User: The target is CyaY, a bacterial iron donor protein, and the binder is an antibody Fv.

Target sequence: MMDEARYNQLVAAVFKRMLAAADAIDPDVLEAESTGDMLTLTARSREKCIVNTQRAVKQIWVAGQGQGIHFGYDEATGTWLDDKGRGLELFRFVAEVVHHISDVDFVYPS

Starting design: VH: QVQLVQSGAEVKKPGASVKVSCKAFGYDFTGRFIHWVRQAPGQGLEWVGWIDPNTGIPNYAQKFQGRVTMTRDTSISTAYMELSRLRSDDTAVYYCARINISFTYFGIWGQGTMVTVSS VL: DIQMTQSPSSVSASVGDRVTIACRASESIDNYLNWYQQRPGKAPQLLIYAASSLHSGVPSRFSGSGSGTDFTLTINSLQPEDFATYYCQQLDRAPFTFGGGTKLEIK

Predicted starting complex, target first:
């Protein structure tokens, strides 16, 4: 199991990257609210994409479009993949949910 | 027009390898995982694994671990599945399919590639 | 591994009939159950996802129901083009498994 210090570092990087993508979007189109453990992206329709920490299991949980998907970090590849082997990647999943609810591209800065 | 187009039928002897291609059209190839599913004659569908076209990282069903290799070439938007040490019960149609991210299902399938393994 | 048991394995029916196909999962898969139609010589095509949601372009005579372990696909007013094999599939967790199929034959 990943230690808590490593998990905090990885989560901070995830939230920083997602907030940077959200900052490029007009808040009237997509509004972002963040705590240390939860990021909420809200579209004009009031539909939401929620990114939440799951510290006990060292995962990130994403809720959107009636689904809740858990993502685990793979150290060998540096990627966050769903914990069921479905072939879902965290950043692409969040971008797809945002596009679906807001019709804008959620572009991550390089 | 979103589609997946696969390579043509193959006839192989036991012990050989086969490499099937799956070329994507009409969408960002690196944006969606490609899954591989096979269907033996008179049998149902069987999941083989997936590849992330962005990273090239695969995930294989345990049954195929050690015999299957999934790769891709992003410059030509093409995924590959290679199955080695073929045996007669590997005779099947091999499909590639694209997962839908928003709801978990296979919405776009290749046309299938028949692989026949016979002596 | 989650086993998917599909019944019946085949059914003969007439145009206009109502046909029901059952699918049972060995463990709960919530609503992560898909139905596919496969015509001879063709790739499978999605009919229903999330147990009951009709895929775009699929005729309304198709419907799905169930959650947990027991699921059904219903075809109302069977048409000649519905002669095909039908598969359920769980996509709750890998390895993704399919039912054994139901071959629908027109009398």
């Amino acid at each position: 199991m990943m230690d808590e210090a490593r998990y905090n570092q990885l989560v901070a990087a995830v939230f920083k990257r997602m907030l940077a993508a959200a900052d490029a979007i007009d808040p009237d189109v997509l509004e972002a609210e963040s705590t240390g453990d939860m990021l909420t992206l809200t579209a004009r329709s009031r539909e939401k994409c929620i990114v939440n920490t799951q510290r006990a299991v060292k995962q990130i949980w994403v809720a959107g479009q009636g689904q809740g998907i858990h993502f685990g970090y793979d150290e060998a590849t540096g990627t966050w993949l769903d914990d069921k082997g479905r072939g879902l990647e965290l950043f692409r999943f969040v971008a797809e949910v945002v596009h679906h609810i807001s019709d804008v591209d959620f572009v991550y800065p390089s | 027009q979103v589609q997946l187009v696969q390579s043509g039928a193959e006839v192989k002897k036991p012990g050989a390898s086969v490499k099937v291609s799956c070329k994507a059209f009409g969408y960002d190839f690196t944006g969606r995982f490609i899954h591989w599913v096979r269907q033996a004659p008179g049998q149902g569908l069987e999941w083989v694994g997936w590849i992330d076209p962005n990273t090239g990282i695969p995930n294989y069903a345990q049954k195929f671990q050690g015999r299957v290799t999934m790769t891709r070439d992003t410059s030509i938007s093409t995924a590959y599945m290679e199955l080695s040490r073929l045996r007669s019960d590997d005779t099947a149609v091999y499909y590639c399919a694209r997962i839908n991210i928003s709801f978990t299902y296979f919405g776009i399938w290749g046309q299938g590639t028949m692989v026949t393994v016979s002596s | 591994d989650i086993q998917m048991t599909q019944s019946p394995s085949s059914v003969s029916a007439s145009v206009g009939d109502r046909v029901t196909i059952a699918c049972r999962a060995s463990e709960s898969i919530d609503n992560y159950l898909n139905w596919y139609q496969q015509r001879p010589g063709k790739a499978p095509q999605l009919l229903i996802y999330a147990a009951s949601s009709l895929h775009s372009g699929v005729p309304s005579r198709f419907s799905g129901s169930g959650s947990g372990t027991d699921f059904t696909l219903t075809i109302n007013s069977l048409q000649p083009e519905d002669f095909a094999t039908y598969y359920c599939q769980q996509l709750d967790r890998a390895p993704f498994t399919f039912g054994g199929g139901t071959k629908l034959e027109i009398k």

Where is the site?

Advisor: It centres on the target loop from K84 to G87 and a helix bearing R92, F93 and E96, with Q67 and T77 nearby. Every structure and outcome here is predicted, and none is measured. Residues marked heavy or light are the binder's, numbered sequentially along each chain; the rest are CyaY's. Each design is compared with the reference, the best so far.

User: What's the verdict on heavy D52Y?

Advisor: Unfavourable, with far weaker predicted binding. Heavy D52, in CDR-H2, forms a salt bridge with R92. The tyrosine variant has no reliable pose, but losing that charge pair is a likely cause.

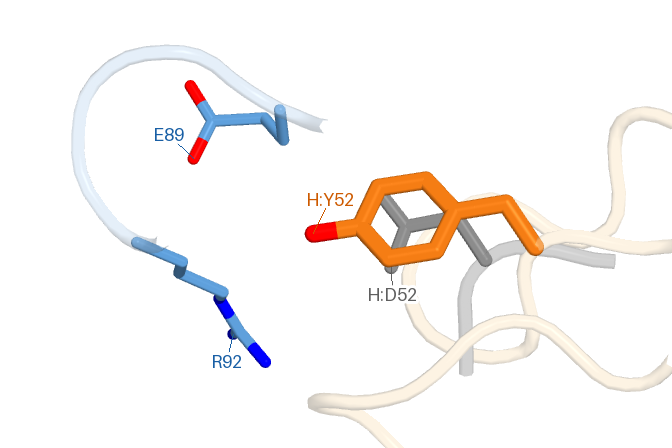
Heavy D52Y, with the old side chain gray, the new one orange, and target E89 and R92 blue. Only one of the repeated predictions is pictured each time, with dashes for its possible hydrogen bonds; the description keeps to bonds found in a majority of the models.

User: Before I order heavy D52P, I101V and F103R together, do they hurt binding?

Advisor: Yes, predicted binding suffers badly. Proline cannot keep the salt bridge to R92. In the reference's CDR-H3, heavy I101 rests against F93 and E96, while heavy F103 grazes Q65 and Q67. The variant cannot be placed with confidence, and no single change can be blamed.

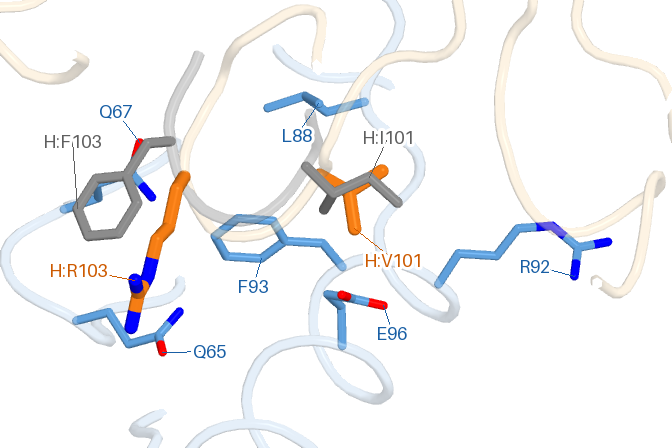
Heavy I101V and F103R with target Q65, Q67, F93 and E96.

User: What's the binding outcome of heavy F33W and W50M with light L91Q?

Advisor: A large predicted reduction. In the reference, heavy F33 and W50 lie against G87, heavy W50 hydrogen bonds to the G85 backbone, and the light L91 backbone bonds to R86. The new contacts are uncertain, but all three changes could disturb the fit around this loop.

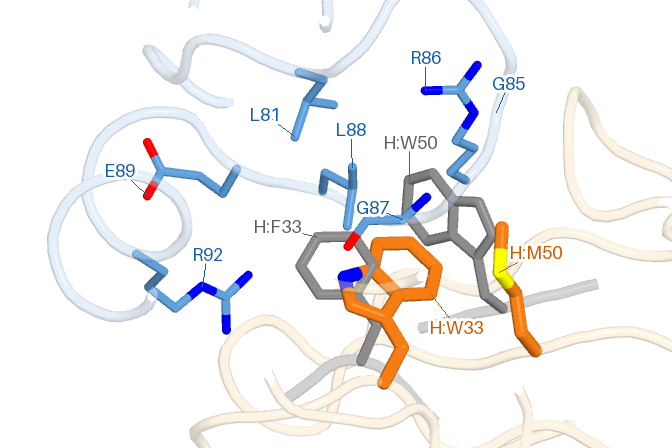
Heavy F33W and W50M with target G85, R86 and G87.

User: We are deciding what to keep. Should heavy N59D bind worse than the reference?

Advisor: Yes, it is predicted to bind worse. Heavy N59, in CDR-H2, only brushes G85, and the variant yields no dependable structure. Negative charge may be unwelcome here, though the contacts don't explain the loss.

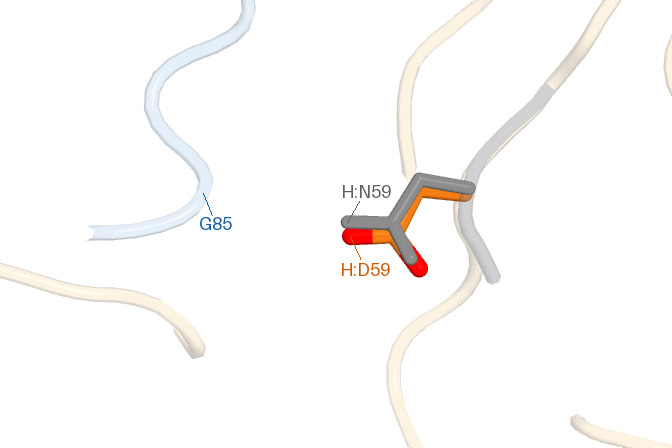
Heavy N59D with target G85.

User: Tighter or looser after heavy I99L?

Advisor: Tighter, by prediction. Heavy I99, in CDR-H3, hardly reaches R86, whereas leucine settles against G87 and L88. Moving the side chain's branch one carbon outward seems to suit the loop's shape. This becomes the reference.

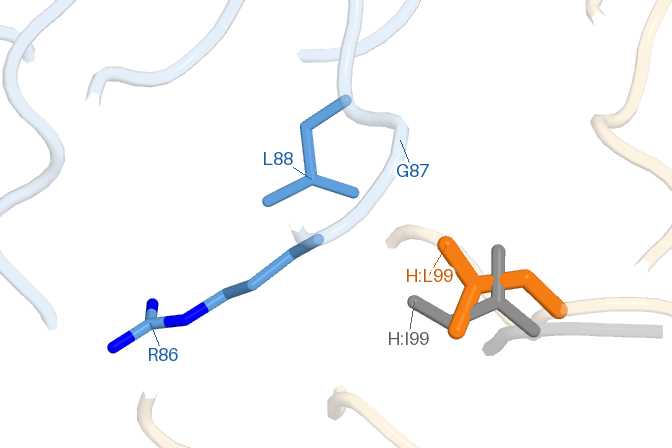
Heavy I99L with target R86, G87 and L88.

User: What's the verdict on heavy I57K?

Advisor: Favourable: predicted binding improves greatly. Heavy I57, in CDR-H2, leans on T77. Lysine keeps that contact, reaches L81 and forms a salt bridge with D74, while heavy T55 now meets T77 too. A long chain with a positive tip probably supplies both packing and charge pairing. The change is carried forward.

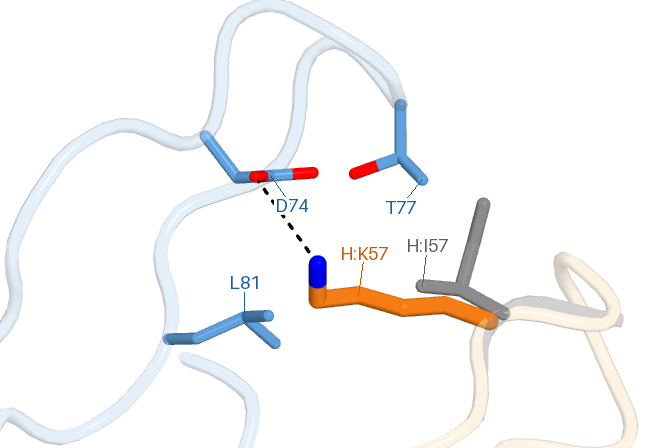
Heavy I57K with target D74, T77 and L81.

User: Before heavy F33Y, K57T and I101L go on the order sheet, does the combination hurt?

Advisor: Yes, modelled binding is far weaker. Threonine cannot form the D74 salt bridge, and the other changes alter side chains that meet G87 and the helix at R92, F93 and E96. With no trustworthy pose, the lost bridge is only one suspect.

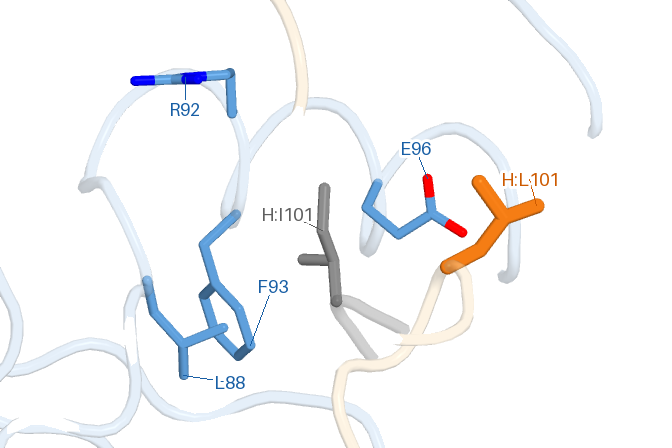
Heavy I101L, laid onto the earlier design's pose, with target L88, R92, F93 and E96.

User: What's the outcome of heavy D28T with S102L?

Advisor: A predicted improvement. Heavy S102, in CDR-H3, hydrogen bonds to Q67 through its backbone. Leucine keeps that bond and adds packing against Q65, V97 and H100. Heavy I101 gains L88 and heavy F103 gains H100, though heavy L99 loses G87. Heavy position 28 has no lasting contact before or after, so the new packing is a plausible explanation, but neither change is tested alone. Both join the reference.

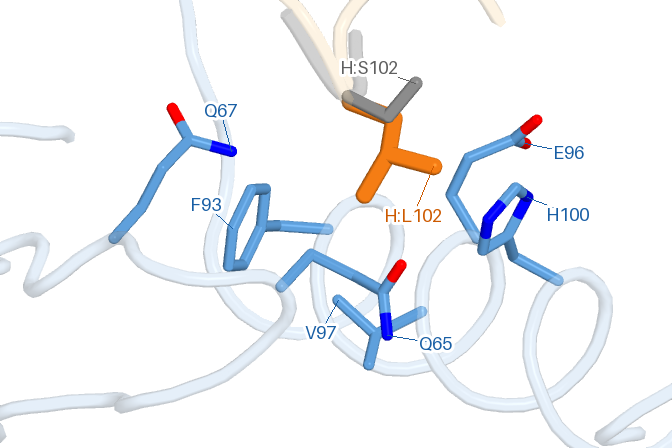
Heavy S102L with target Q65, Q67, V97 and H100.

User: Should a design with heavy N54A and N59L plus light L91V bind worse than the reference?

Advisor: No, it is expected to bind better. Heavy L59 sits against G85, which asparagine only brushed. Light V91 makes the backbone hydrogen bond to R86 that light L91 has at the start but lacks in the reference. Heavy position 54 still just skims R92. Heavy L99, L102 and F103 gain G87, F93 and Q65 respectively, while heavy I101 loses L88 and light F96 loses G85. The credit cannot be divided, and all three changes are kept.

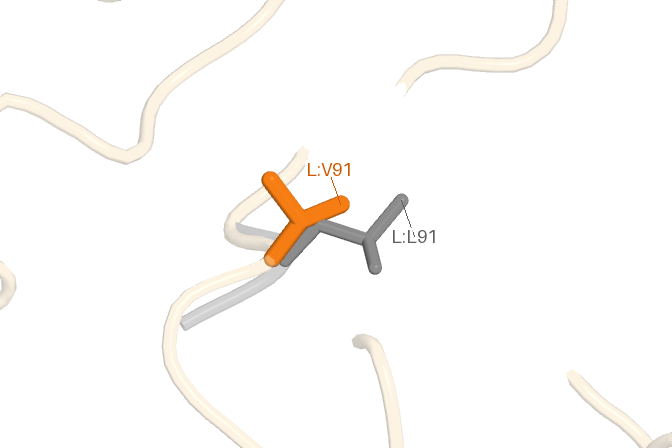
Light L91V, with no target residue close enough to be drawn.

User: Tighter or looser after heavy F33Y and L99N with light F96Y?

Advisor: Looser, in the prediction. Heavy Y33 still covers G87, and light Y96 stays against R86 and adds a hydrogen bond to its backbone. But polar heavy N99 only grazes the loop where leucine pressed on G87. Heavy K57 also loses its packing against D74, heavy T104 its contact with R86, and light V91 its bond to R86. One new hydrogen bond apparently cannot offset these losses.

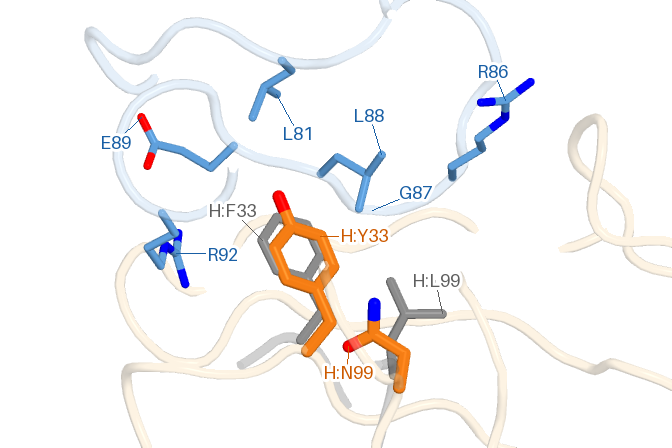
Heavy F33Y and L99N with target R86, G87 and L88.

User: What's the verdict on heavy A54D?

Advisor: Neutral. Predicted binding is about unchanged. Alanine and aspartate both scarcely reach R92, so placing an acid near this arginine produces no salt bridge.

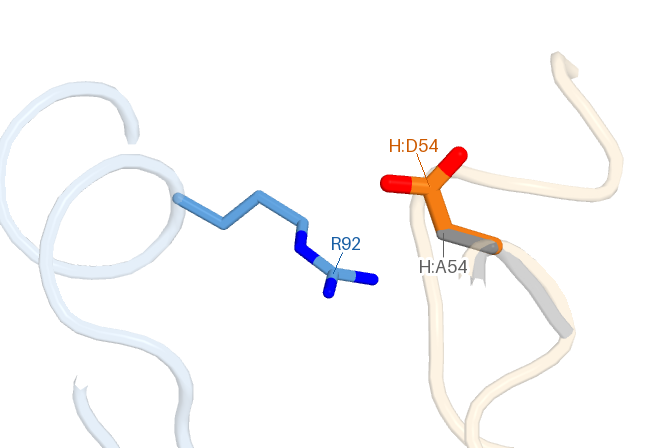
Heavy A54D with target R92.

User: Before I order heavy F33Y and T55S with light A94V, does that design hurt binding?

Advisor: Yes, computed binding drops sharply. Heavy S55 loses threonine's contact with T77. Heavy Y33 keeps G87, and light V94 keeps both the backbone bond to K84 and the contact with G85. Elsewhere, heavy T30 loses its backbone bond to R92, and heavy K57 and L99 lose packing against D74 and G87. The bulkier residues may shift the fit, but no change is isolated.

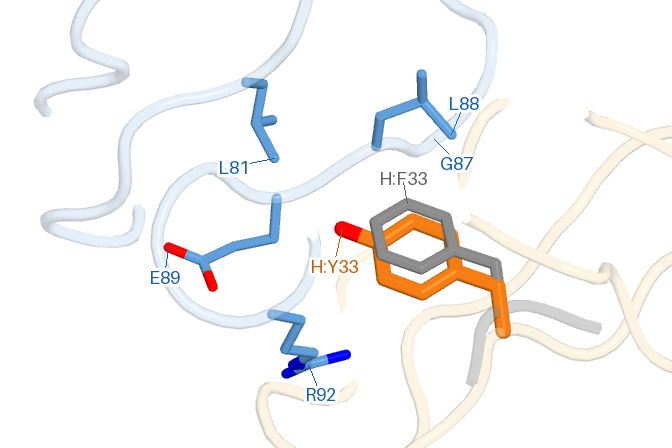
Heavy F33Y with target L81, G87 and R92.

User: What's the binding outcome of light Y32H?

Advisor: No meaningful predicted shift. In the reference, light Y32 of CDR-L1 hydrogen bonds to Q67 and lies against R86; histidine retains only a faint touch on R86. The contacts don't explain why this costs so little. Tyrosine stays.

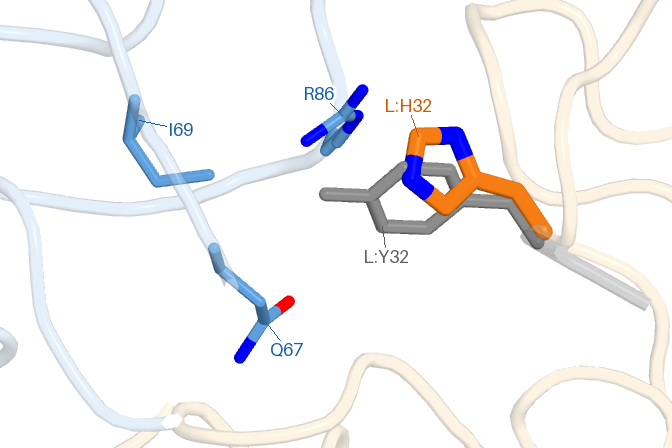
Light Y32H with target Q67, I69 and R86.

User: For our shortlist, should heavy A54E bind worse than the reference?

Advisor: No, it is predicted to bind about the same. Despite its length, glutamate only skims R92, as alanine does, suggesting that this position is peripheral. Alanine stays.

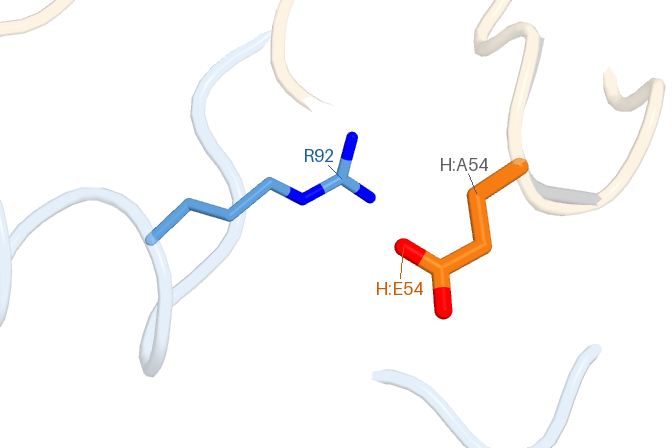
Heavy A54E with target R92.

User: Tighter or looser after heavy R32L, F33H and K57S?

Advisor: Looser, as modelled. Heavy L32, in CDR-H1, gives up the salt bridge to E96 and merely brushes R92. Heavy S57 loses D74 and L81 and hardly reaches T77. Heavy H33 stays on G87 and adds a hydrogen bond to its backbone. Heavy I101 gains L88, but heavy L99 loses G87 and heavy L102 loses Q65. The two missing salt bridges may outweigh the gains.

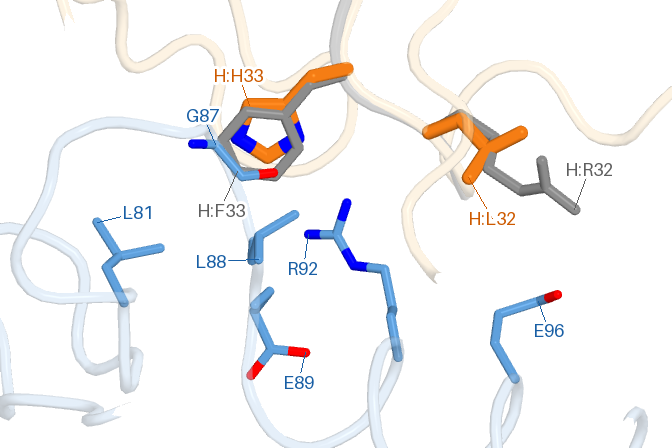
Heavy F33H and R32L with target G87, R92 and E96.

User: What's the verdict on heavy I101Q?

Advisor: Neutral, with similar predicted binding. Glutamine keeps isoleucine's contacts with R92 and E96 but loses F93, while heavy L102 trades Q65 for E96. Lying beside charged helix residues may let this position accept a polar side chain. The reference stands.

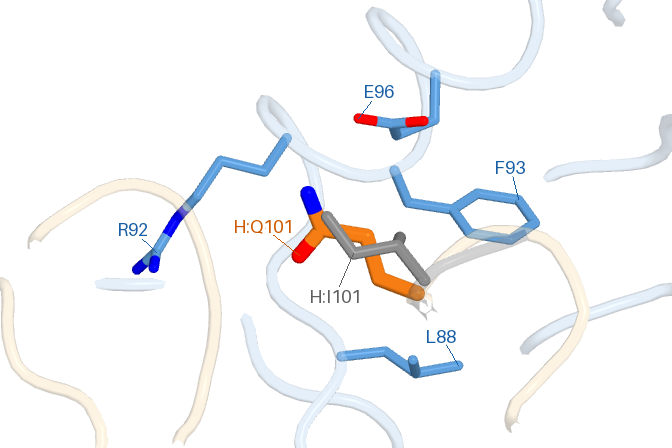
Heavy I101Q with target R92, F93 and E96.

User: Which design ranks best overall?

Advisor: The one carrying heavy D28T, N54A, I57K, N59L, I99L and S102L with light L91V. It is predicted to bind far better than the start, with a confidently modelled interface.

Its sequence: VH: QVQLVQSGAEVKKPGASVKVSCKAFGYTFTGRFIHWVRQAPGQGLEWVGWIDPATGKPLYAQKFQGRVTMTRDTSISTAYMELSRLRSDDTAVYYCARLNILFTYFGIWGQGTMVTVSS VL: DIQMTQSPSSVSASVGDRVTIACRASESIDNYLNWYQQRPGKAPQLLIYAASSLHSGVPSRFSGSGSGTDFTLTINSLQPEDFATYYCQQVDRAPFTFGGGTKLEIK

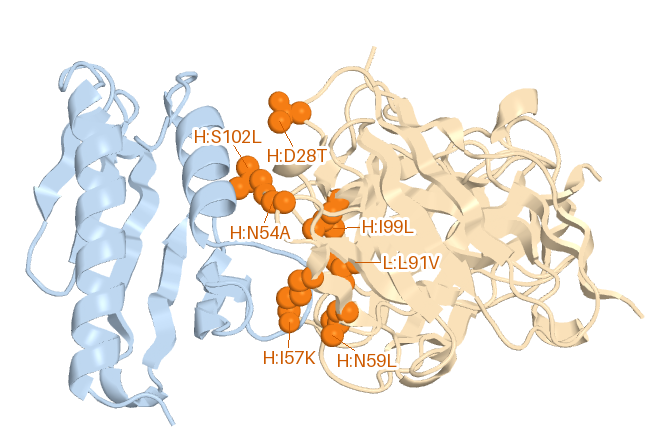
The whole complex, with the target pale blue, the binder pale orange and side chains that differ from the start as orange spheres.

User: What does this target want from a binder?

Advisor: The predictions favour complementary charges: heavy D52 against R92 and heavy K57 against D74, each supported by a single change. The best design also pairs heavy R32 with E96, and light D92 with K84 and R86.

Around the target loop, where glycines leave the backbone exposed, they favour close nonpolar packing from leucine at heavy 99, alongside aromatic heavy F33 and W50 and backbone hydrogen bonds from light CDR-L3. Leucines at heavy 59, against G85, and heavy 102, against the helix, also look useful, though both come from combined changes.

Heavy 54 tolerates acids, heavy 101 glutamine and light 32 histidine, without predicted gain. The predictions argue against removing the heavy chain's salt bridges or placing aspartate at heavy 59. Replacing heavy F33 also calls for caution: every design that does so ranks lower, although none changes it alone.